# Minibinder design against a bacterial MarR-family regulator

The binder covers a largely helical surface of a bacterial MarR-family DNA-binding transcriptional regulator, where hydrophobic side chains mix with polar ones beside a short loop.

Target sequence: MSREKLDTLRSDVANEMQRMQASVDAFDALAASVLGINRTDLRCLELLMQTEFATPGILGPALGLTTGSVTAMLDRLEQLGHLSRSADPADRRKVLVCITPAARAKTWGLYSPFASEGTRLLEPYTAEQLALLAGFLRESRLLYERELKRVQALPVPEKPVKKRRSRPAASKP

Starting 72-residue binder: MSELDRLMEREAGAQIFAQNLKKFQRENGIEHPTREDLERFLRQVAKDPWNSYGLSHFTPDYRELAEEYLAA

The predicted pose of the binder on its target:
Amino acid sequence: MSREKLDTLRSDVANEMQRMQASVDAFDALAASVLGINRTDLRCLELLMQTEFATPGILGPALGLTTGSVTAMLDRLEQLGHLSRSADPADRRKVLVCITPAARAKTWGLYSPFASEGTRLLEPYTAEQLALLAGFLRESRLLYERELKRVQALPVPEKPVKKRRSRPAASKP
Amino acid sequence: MSELDRLMEREAGAQIFAQNLKKFQRENGIEHPTREDLERFLRQVAKDPWNSYGLSHFTPDYRELAEEYLAA
């Protein structure tokens, strides 16, 4: 295979990766809009779909939110009927956050075609081809994770923000 | 005690794994999961519609966490 044809194939792979990312971003933005929430709120519901409950202490770091921002998000999502909060029977100081059945059903309705169509998409591939695809995607993910750490270490310009200083909220389990 | 209790105190991915393994153990009457039990758990997770085909930004690496669990 010529170098020119090989370079074309590599470019095709890179371009399709970028197009897929753009399509996923567009779909998630629309899904969030249909649910009446923002992208961070959608990520919260995504996490809650995978477990029986979560705690605010886990949600904050997972979503990149401060304690106060988590509380505000949970208040908003509860008012919208997307989640509920209850006390942990084993530790009444802990708050258990659960997605509501209505939000679970609506979120599942938006995303369920990917579960069935995604399975069908992979059916034509051999075991070797699937191993190759998974390996490439894994290495691509690891590249992004390394570069994310590098960019997180860069100085971030800080602009003055017009808001009154509020008392820091601190909570620990 | 347990390694599951330690996982519940880590980041979200570890908590998701631990809760789902505890649920699997509860549903199957398993107190001390063997490697064979974890392989069965991993197969069950792989068939869960929400965990299929990348529907969540927070899908943990279940295989990696299972190996960590067994190594502890």

All structures and effects described here come from computation, with none measured. Each trial modifies the incumbent, the best binder so far, and is compared with it. Substitutions are always in the binder.

## 1. E11A+R26L+F58L

E11 grazes target I58, R26 forms a salt bridge with target E52, and loop residue F58 packs against target R43, L47, A62 and L63.

At first pass, this set is predicted to hurt binding. The salt bridge disappears and L58 reaches only target R43 and L47, so lost charge pairing and reduced packing may both contribute.

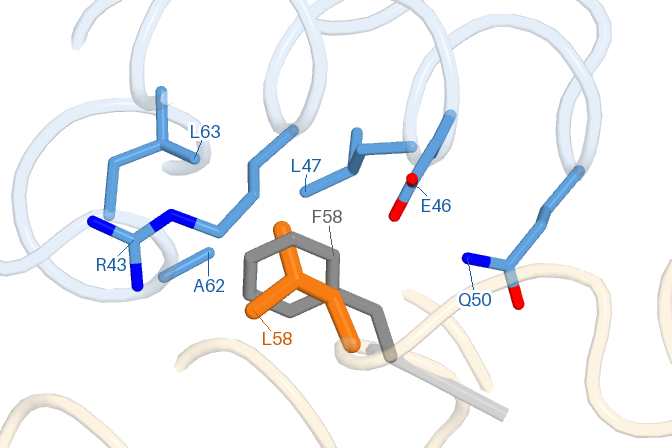
F58L near target R43, L47, A62 and L63, with the old side chain gray, the new one orange and target residues blue. Here and below, any dashes link polar atoms that lie close in one sampled model; the text goes by what most predictions agree on, which may be fewer bonds.

## 2. M8L+E9W+N20G

In the first helix, M8 rests on target F53 and E9 has no stable partner. In the second, N20 hydrogen-bonds to the backbone of target Q50.

These substitutions weaken predicted binding. L8 moves to target E145 and L148, and W9 engages target A62, perhaps too little compensation for the hydrogen bond that glycine cannot supply.

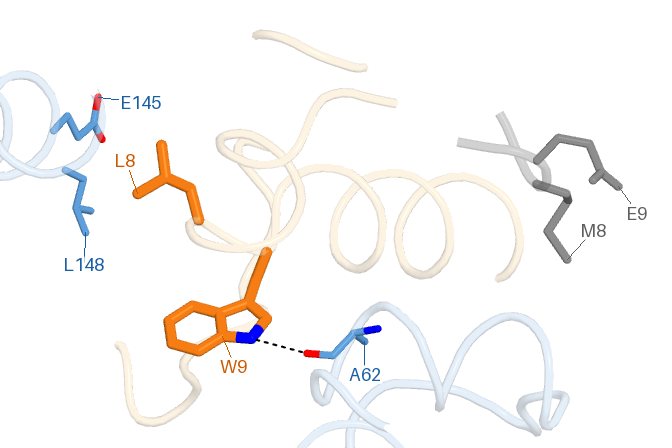
M8L+E9W near target A62, E145 and L148, with the old binder overlaid on the new pose.

## 3. R26K+W50F+N51F

R26 pairs with target E52. In the fourth helix, W50 spans target E46, M49, Q50, T107, W108 and Y111, while N51 brushes target Q50.

The variant's modelled grip is looser than before. F50 keeps only target M49, Q50 and W108, and F51 leans on target Q50. K26 loses the salt bridge despite its positive charge, possibly because lysine is shorter.

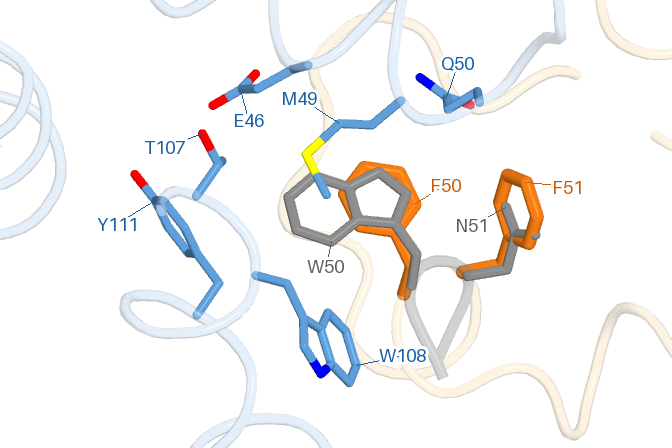
W50F+N51F beside target M49, Q50, W108 and Y111.

## 4. E9I+R10E+R26I

E9 has no lasting contact, R10 skims target I58, and R26 pairs with target E52.

With these changes, the binder is expected to bind worse. I9 only grazes target P61 and A62, and neither E10 nor I26 holds a partner. Losing the salt bridge is again a plausible cost.

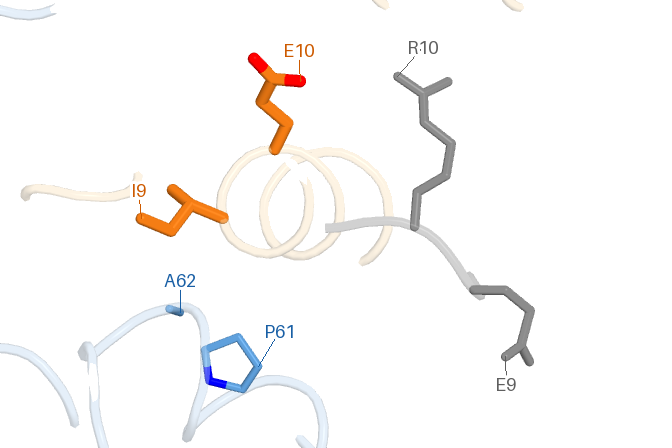
E9I+R10E near target P61 and A62, with the old binder overlaid on the new pose.

## 5. E11K+A12S+D61Q

All three original contacts are light: E11 with target I58, A12 with target L47, I58 and A62, and D61 with target R141.

This combination appears, in the prediction, to hurt binding badly. No reliable placement emerges, and such marginal contacts do not explain why.

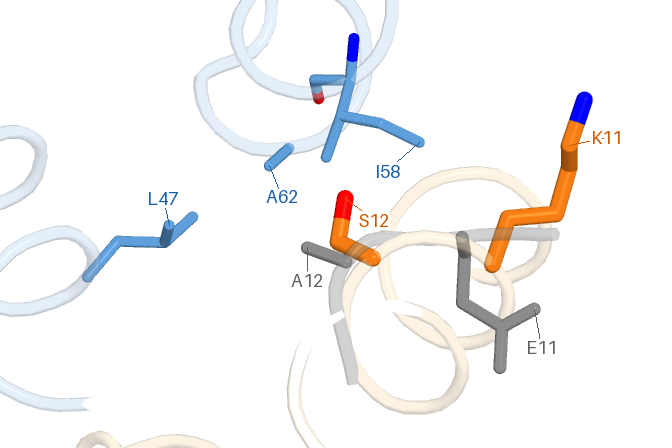
A12S+E11K near target L47, I58 and A62, with the variant overlaid on the earlier pose.

## 6. Q19L

Q19, in the second helix, hydrogen-bonds to target T51 and the backbone of target F53, and also packs against F53.

Q19L strengthens predicted binding and becomes the incumbent. Leucine gives up the hydrogen bonds but packs on both residues. Binder M8, A12 and I16 gain packing on target I58, A62 and L47 respectively, suggesting a better hydrophobic fit across the region.

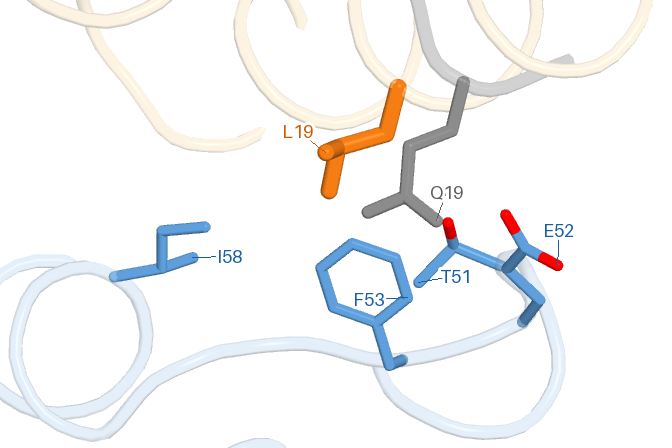
Q19L beside target T51 and F53.

## 7. L19Q+Y53W+F58L

L19 sits on target T51 and F53, Y53 on target A115, and F58 on target R43, L47, A62 and L63.

The computed grip is looser than the incumbent's. W53 extends to target G118, T119 and L122, but L58 retains only target L47. That loss, together with reversing the favorable leucine substitution, probably outweighs the added surface.

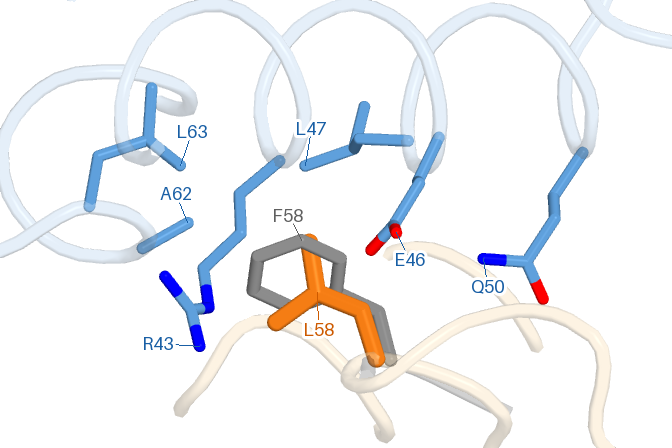
F58L among target R43, L47, A62 and L63.

## 8. L19Q+N51H+L55F

L19 covers target T51 and F53, N51 hydrogen-bonds to target Q50, and loop residue L55 touches target Y111.

Once these are made, the binder is predicted to bind far worse. Q19 regains its hydrogen bonds, H51 only packs on target Q50, and F55 switches to target F114. Binder I16 and S56 lose packing on target Q50, so disruption there may add to the cost of the reversion.

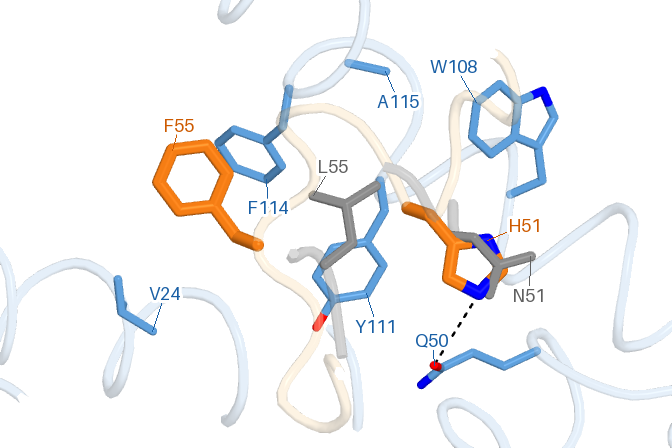
L55F+N51H near target Q50, Y111 and F114.

## 9. N20K+S56G+F58G

N20 and S56 hydrogen-bond to target Q50, the former through the target's backbone. F58 lies against target R43, L47, A62 and L63.

The prediction suggests that this set greatly hurts binding. K20 preserves its hydrogen bond, but G56 makes only faint contact and G58 nothing stable. Two glycines likely strip the loop of anchors while making it more flexible.

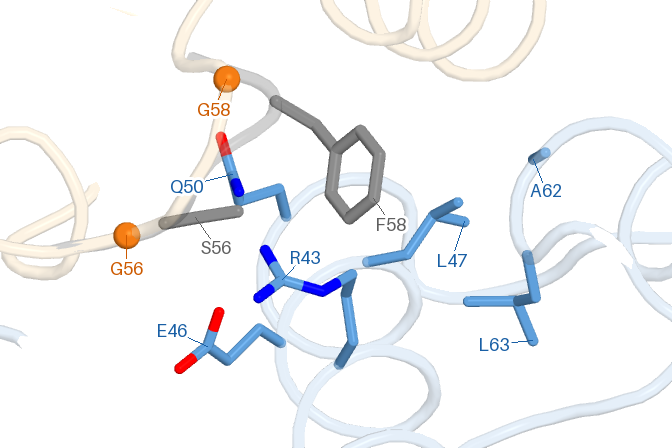
F58G+S56G near target R43, L47, Q50 and A62.

## 10. Q15H+I16L+L55F

Q15 packs on target I58, I16 on target L47 and Q50, and L55 on target Y111.

Together, these weaken modelled binding. H15 adds target F53 and A54, L16 trades target L47 for T51, and F55 adds target F114. Binder M8, A12 and L19 lose packing, so local gains may come at their neighbors' expense.

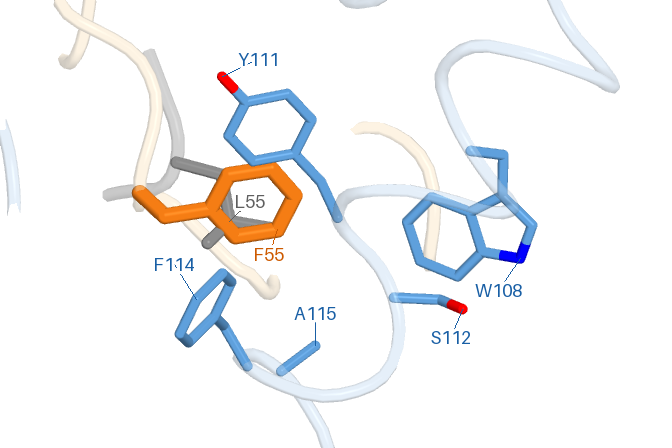
L55F beside target Y111 and F114.

## 11. L19M+R26K+P49Y

L19 contacts target T51 and F53, R26 pairs with target E52, and P49 rests on target W108.

The variant's predicted grip is far looser. The pose shifts, M19 keeps only target F53, and K26 and Y49 have no stable partners. Weakening several separate attachment points probably unseats the binder.

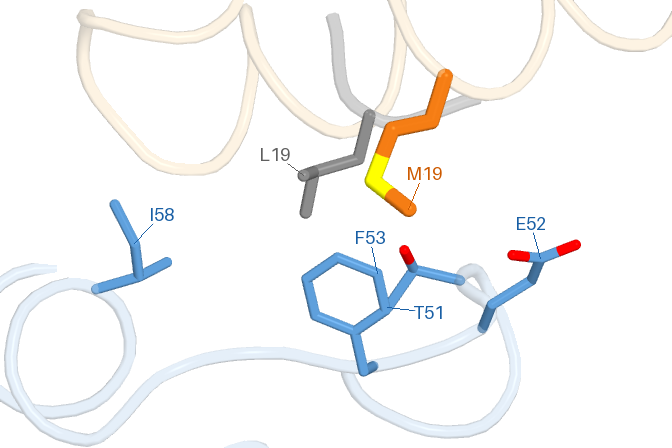
L19M near target T51, E52 and F53.

## 12. Q15F

Q15, in the second helix, lies against target I58.

With Q15F, the binder is expected to bind much worse, and it cannot be placed with confidence. This single change suggests that the site cannot accommodate a bulky, wholly nonpolar ring.

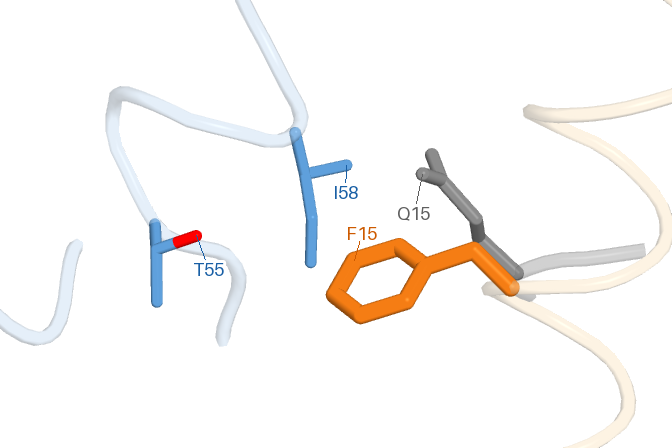
Q15F near target T55 and I58, with the variant overlaid on the earlier pose.

## 13. E11D+L19N+W50F

E11 has no steady partner, and L19 packs on target T51 and F53. W50 spreads from target E46 to Y111 and hydrogen-bonds to the E46 backbone.

This set is predicted to help binding and becomes the incumbent. D11 grazes target I58, and F50 covers just target M49, Q50 and W108. N19 hydrogen-bonds to target T51 and the F53 backbone, while binder Q15 gains a bond to the target T55 backbone. This polar network may explain the gain, though no substitution is isolated.

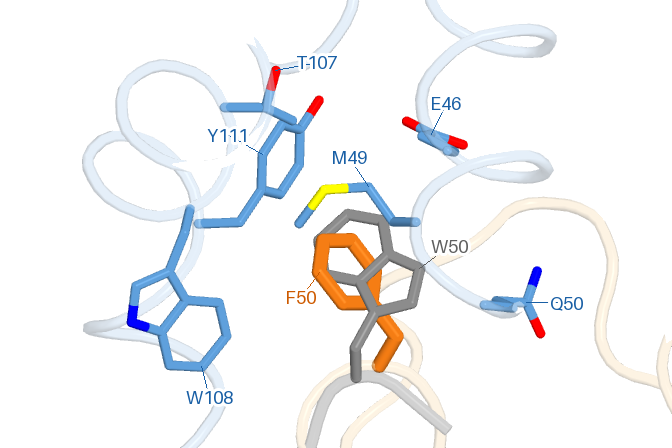
W50F beside target M49, Q50 and W108.

## 14. E9L+N19I+P60F

E9 now forms a salt bridge with target K94, N19 bonds to target T51 and F53, and P60 brushes target Q50.

These substitutions sharply weaken computed binding. L9 loses its partner, I19 only packs on target F53, and F60 remains peripheral. Leucine was favorable at position 19, so nonpolarity alone is an unlikely cause; isoleucine's branching or the lost salt bridge may matter.

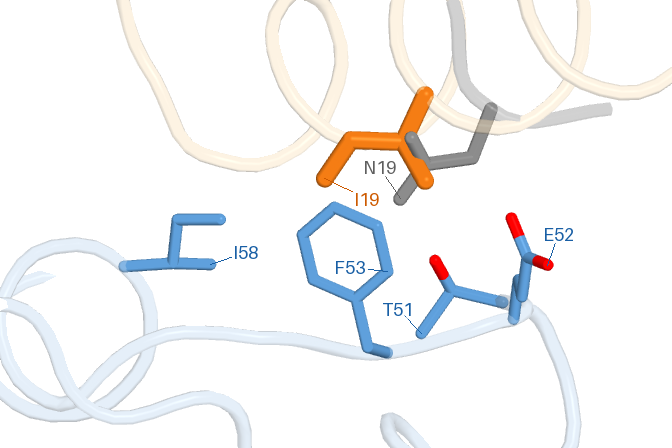
N19I near target T51 and F53.

## 15. E9F+D11I+A12S

E9 pairs with target K94. D11 skims target I58, and A12 lightly touches target L47, I58 and A62.

The modelled grip is far looser than before, with no dependable pose. As in trial 5, A12S is present, hinting that a hydroxyl suits this hydrophobic spot poorly. Both trials also alter position 11, so the cause stays uncertain.

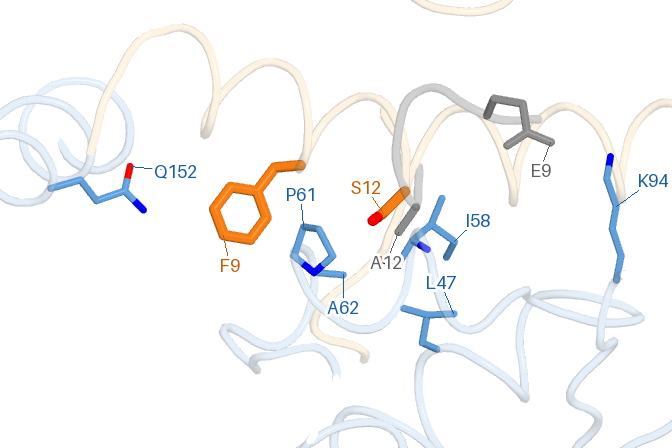
E9F+A12S near target L47, I58, A62 and K94, with the variant overlaid on the earlier pose.

## 16. N51V+Y53K+H57P

N51 grazes target Q50, and Y53 packs on target G118 and L121. Loop residue H57 hydrogen-bonds to target D28 and E46 and packs on target D28 and R43.

With these made, the binder is predicted to bind better, and the set is kept. V51 and P57 make little contact, but K53 packs on target A115 and hydrogen-bonds to target T119. Binder S56 and F58 gain contacts with target E46, perhaps because proline stiffens their loop favorably.

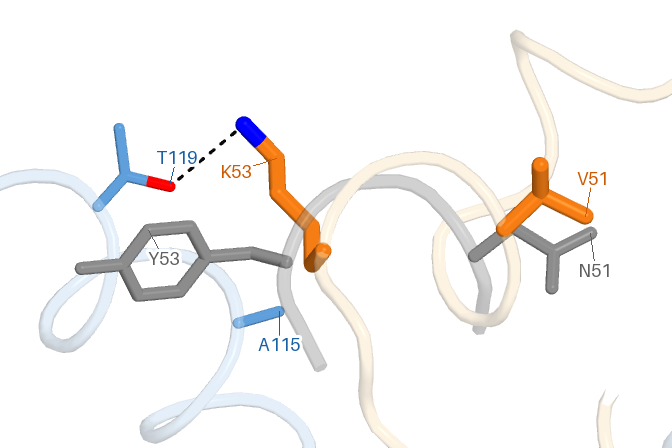
Y53K+N51V near target A115 and T119, with the old binder overlaid on the new pose.

## What the target favors

The best design comes from trial 16 and carries E11D+Q19N+W50F+N51V+Y53K+H57P. It is predicted to bind far better than the start, with a confidently modelled interface.

Final sequence: MSELDRLMERDAGAQIFANNLKKFQRENGIEHPTREDLERFLRQVAKDPFVSKGLSPFTPDYRELAEEYLAA

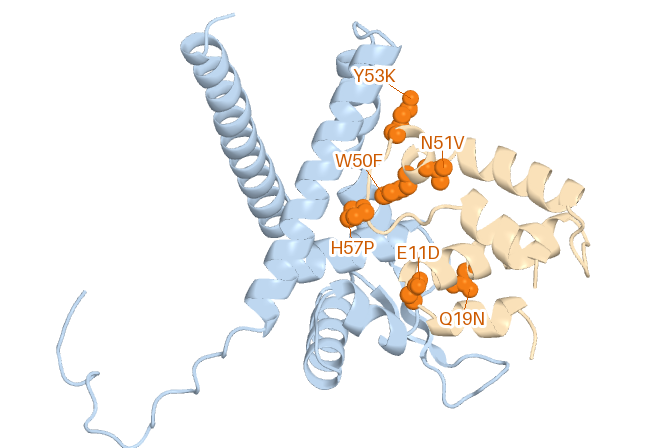
The final complex, with the target pale blue, the binder pale orange and side chains that differ from the start as orange spheres.

Along target T51 to T55, the predictions favor binder Q15 and N19 for hydrogen bonding, although leucine at 19 also improves on glutamine. Binder I16 supplies hydrophobic packing on target L47, and N20, S56 and T59 supply polar partners for target Q50. Binder R26 and E9 complement target E52 and K94.

The favored design keeps aromatic F58 against target R43, L47 and A62, and F50 on target M49 and Q50. Binder P49 and L55 cover target W108, while the long, polar-tipped K53 reaches target T119.

The predictions most directly disfavor phenylalanine at binder position 15. From combined substitutions only, they also argue against replacing R26, shrinking F58, enlarging L55 to phenylalanine, or placing serine at position 12.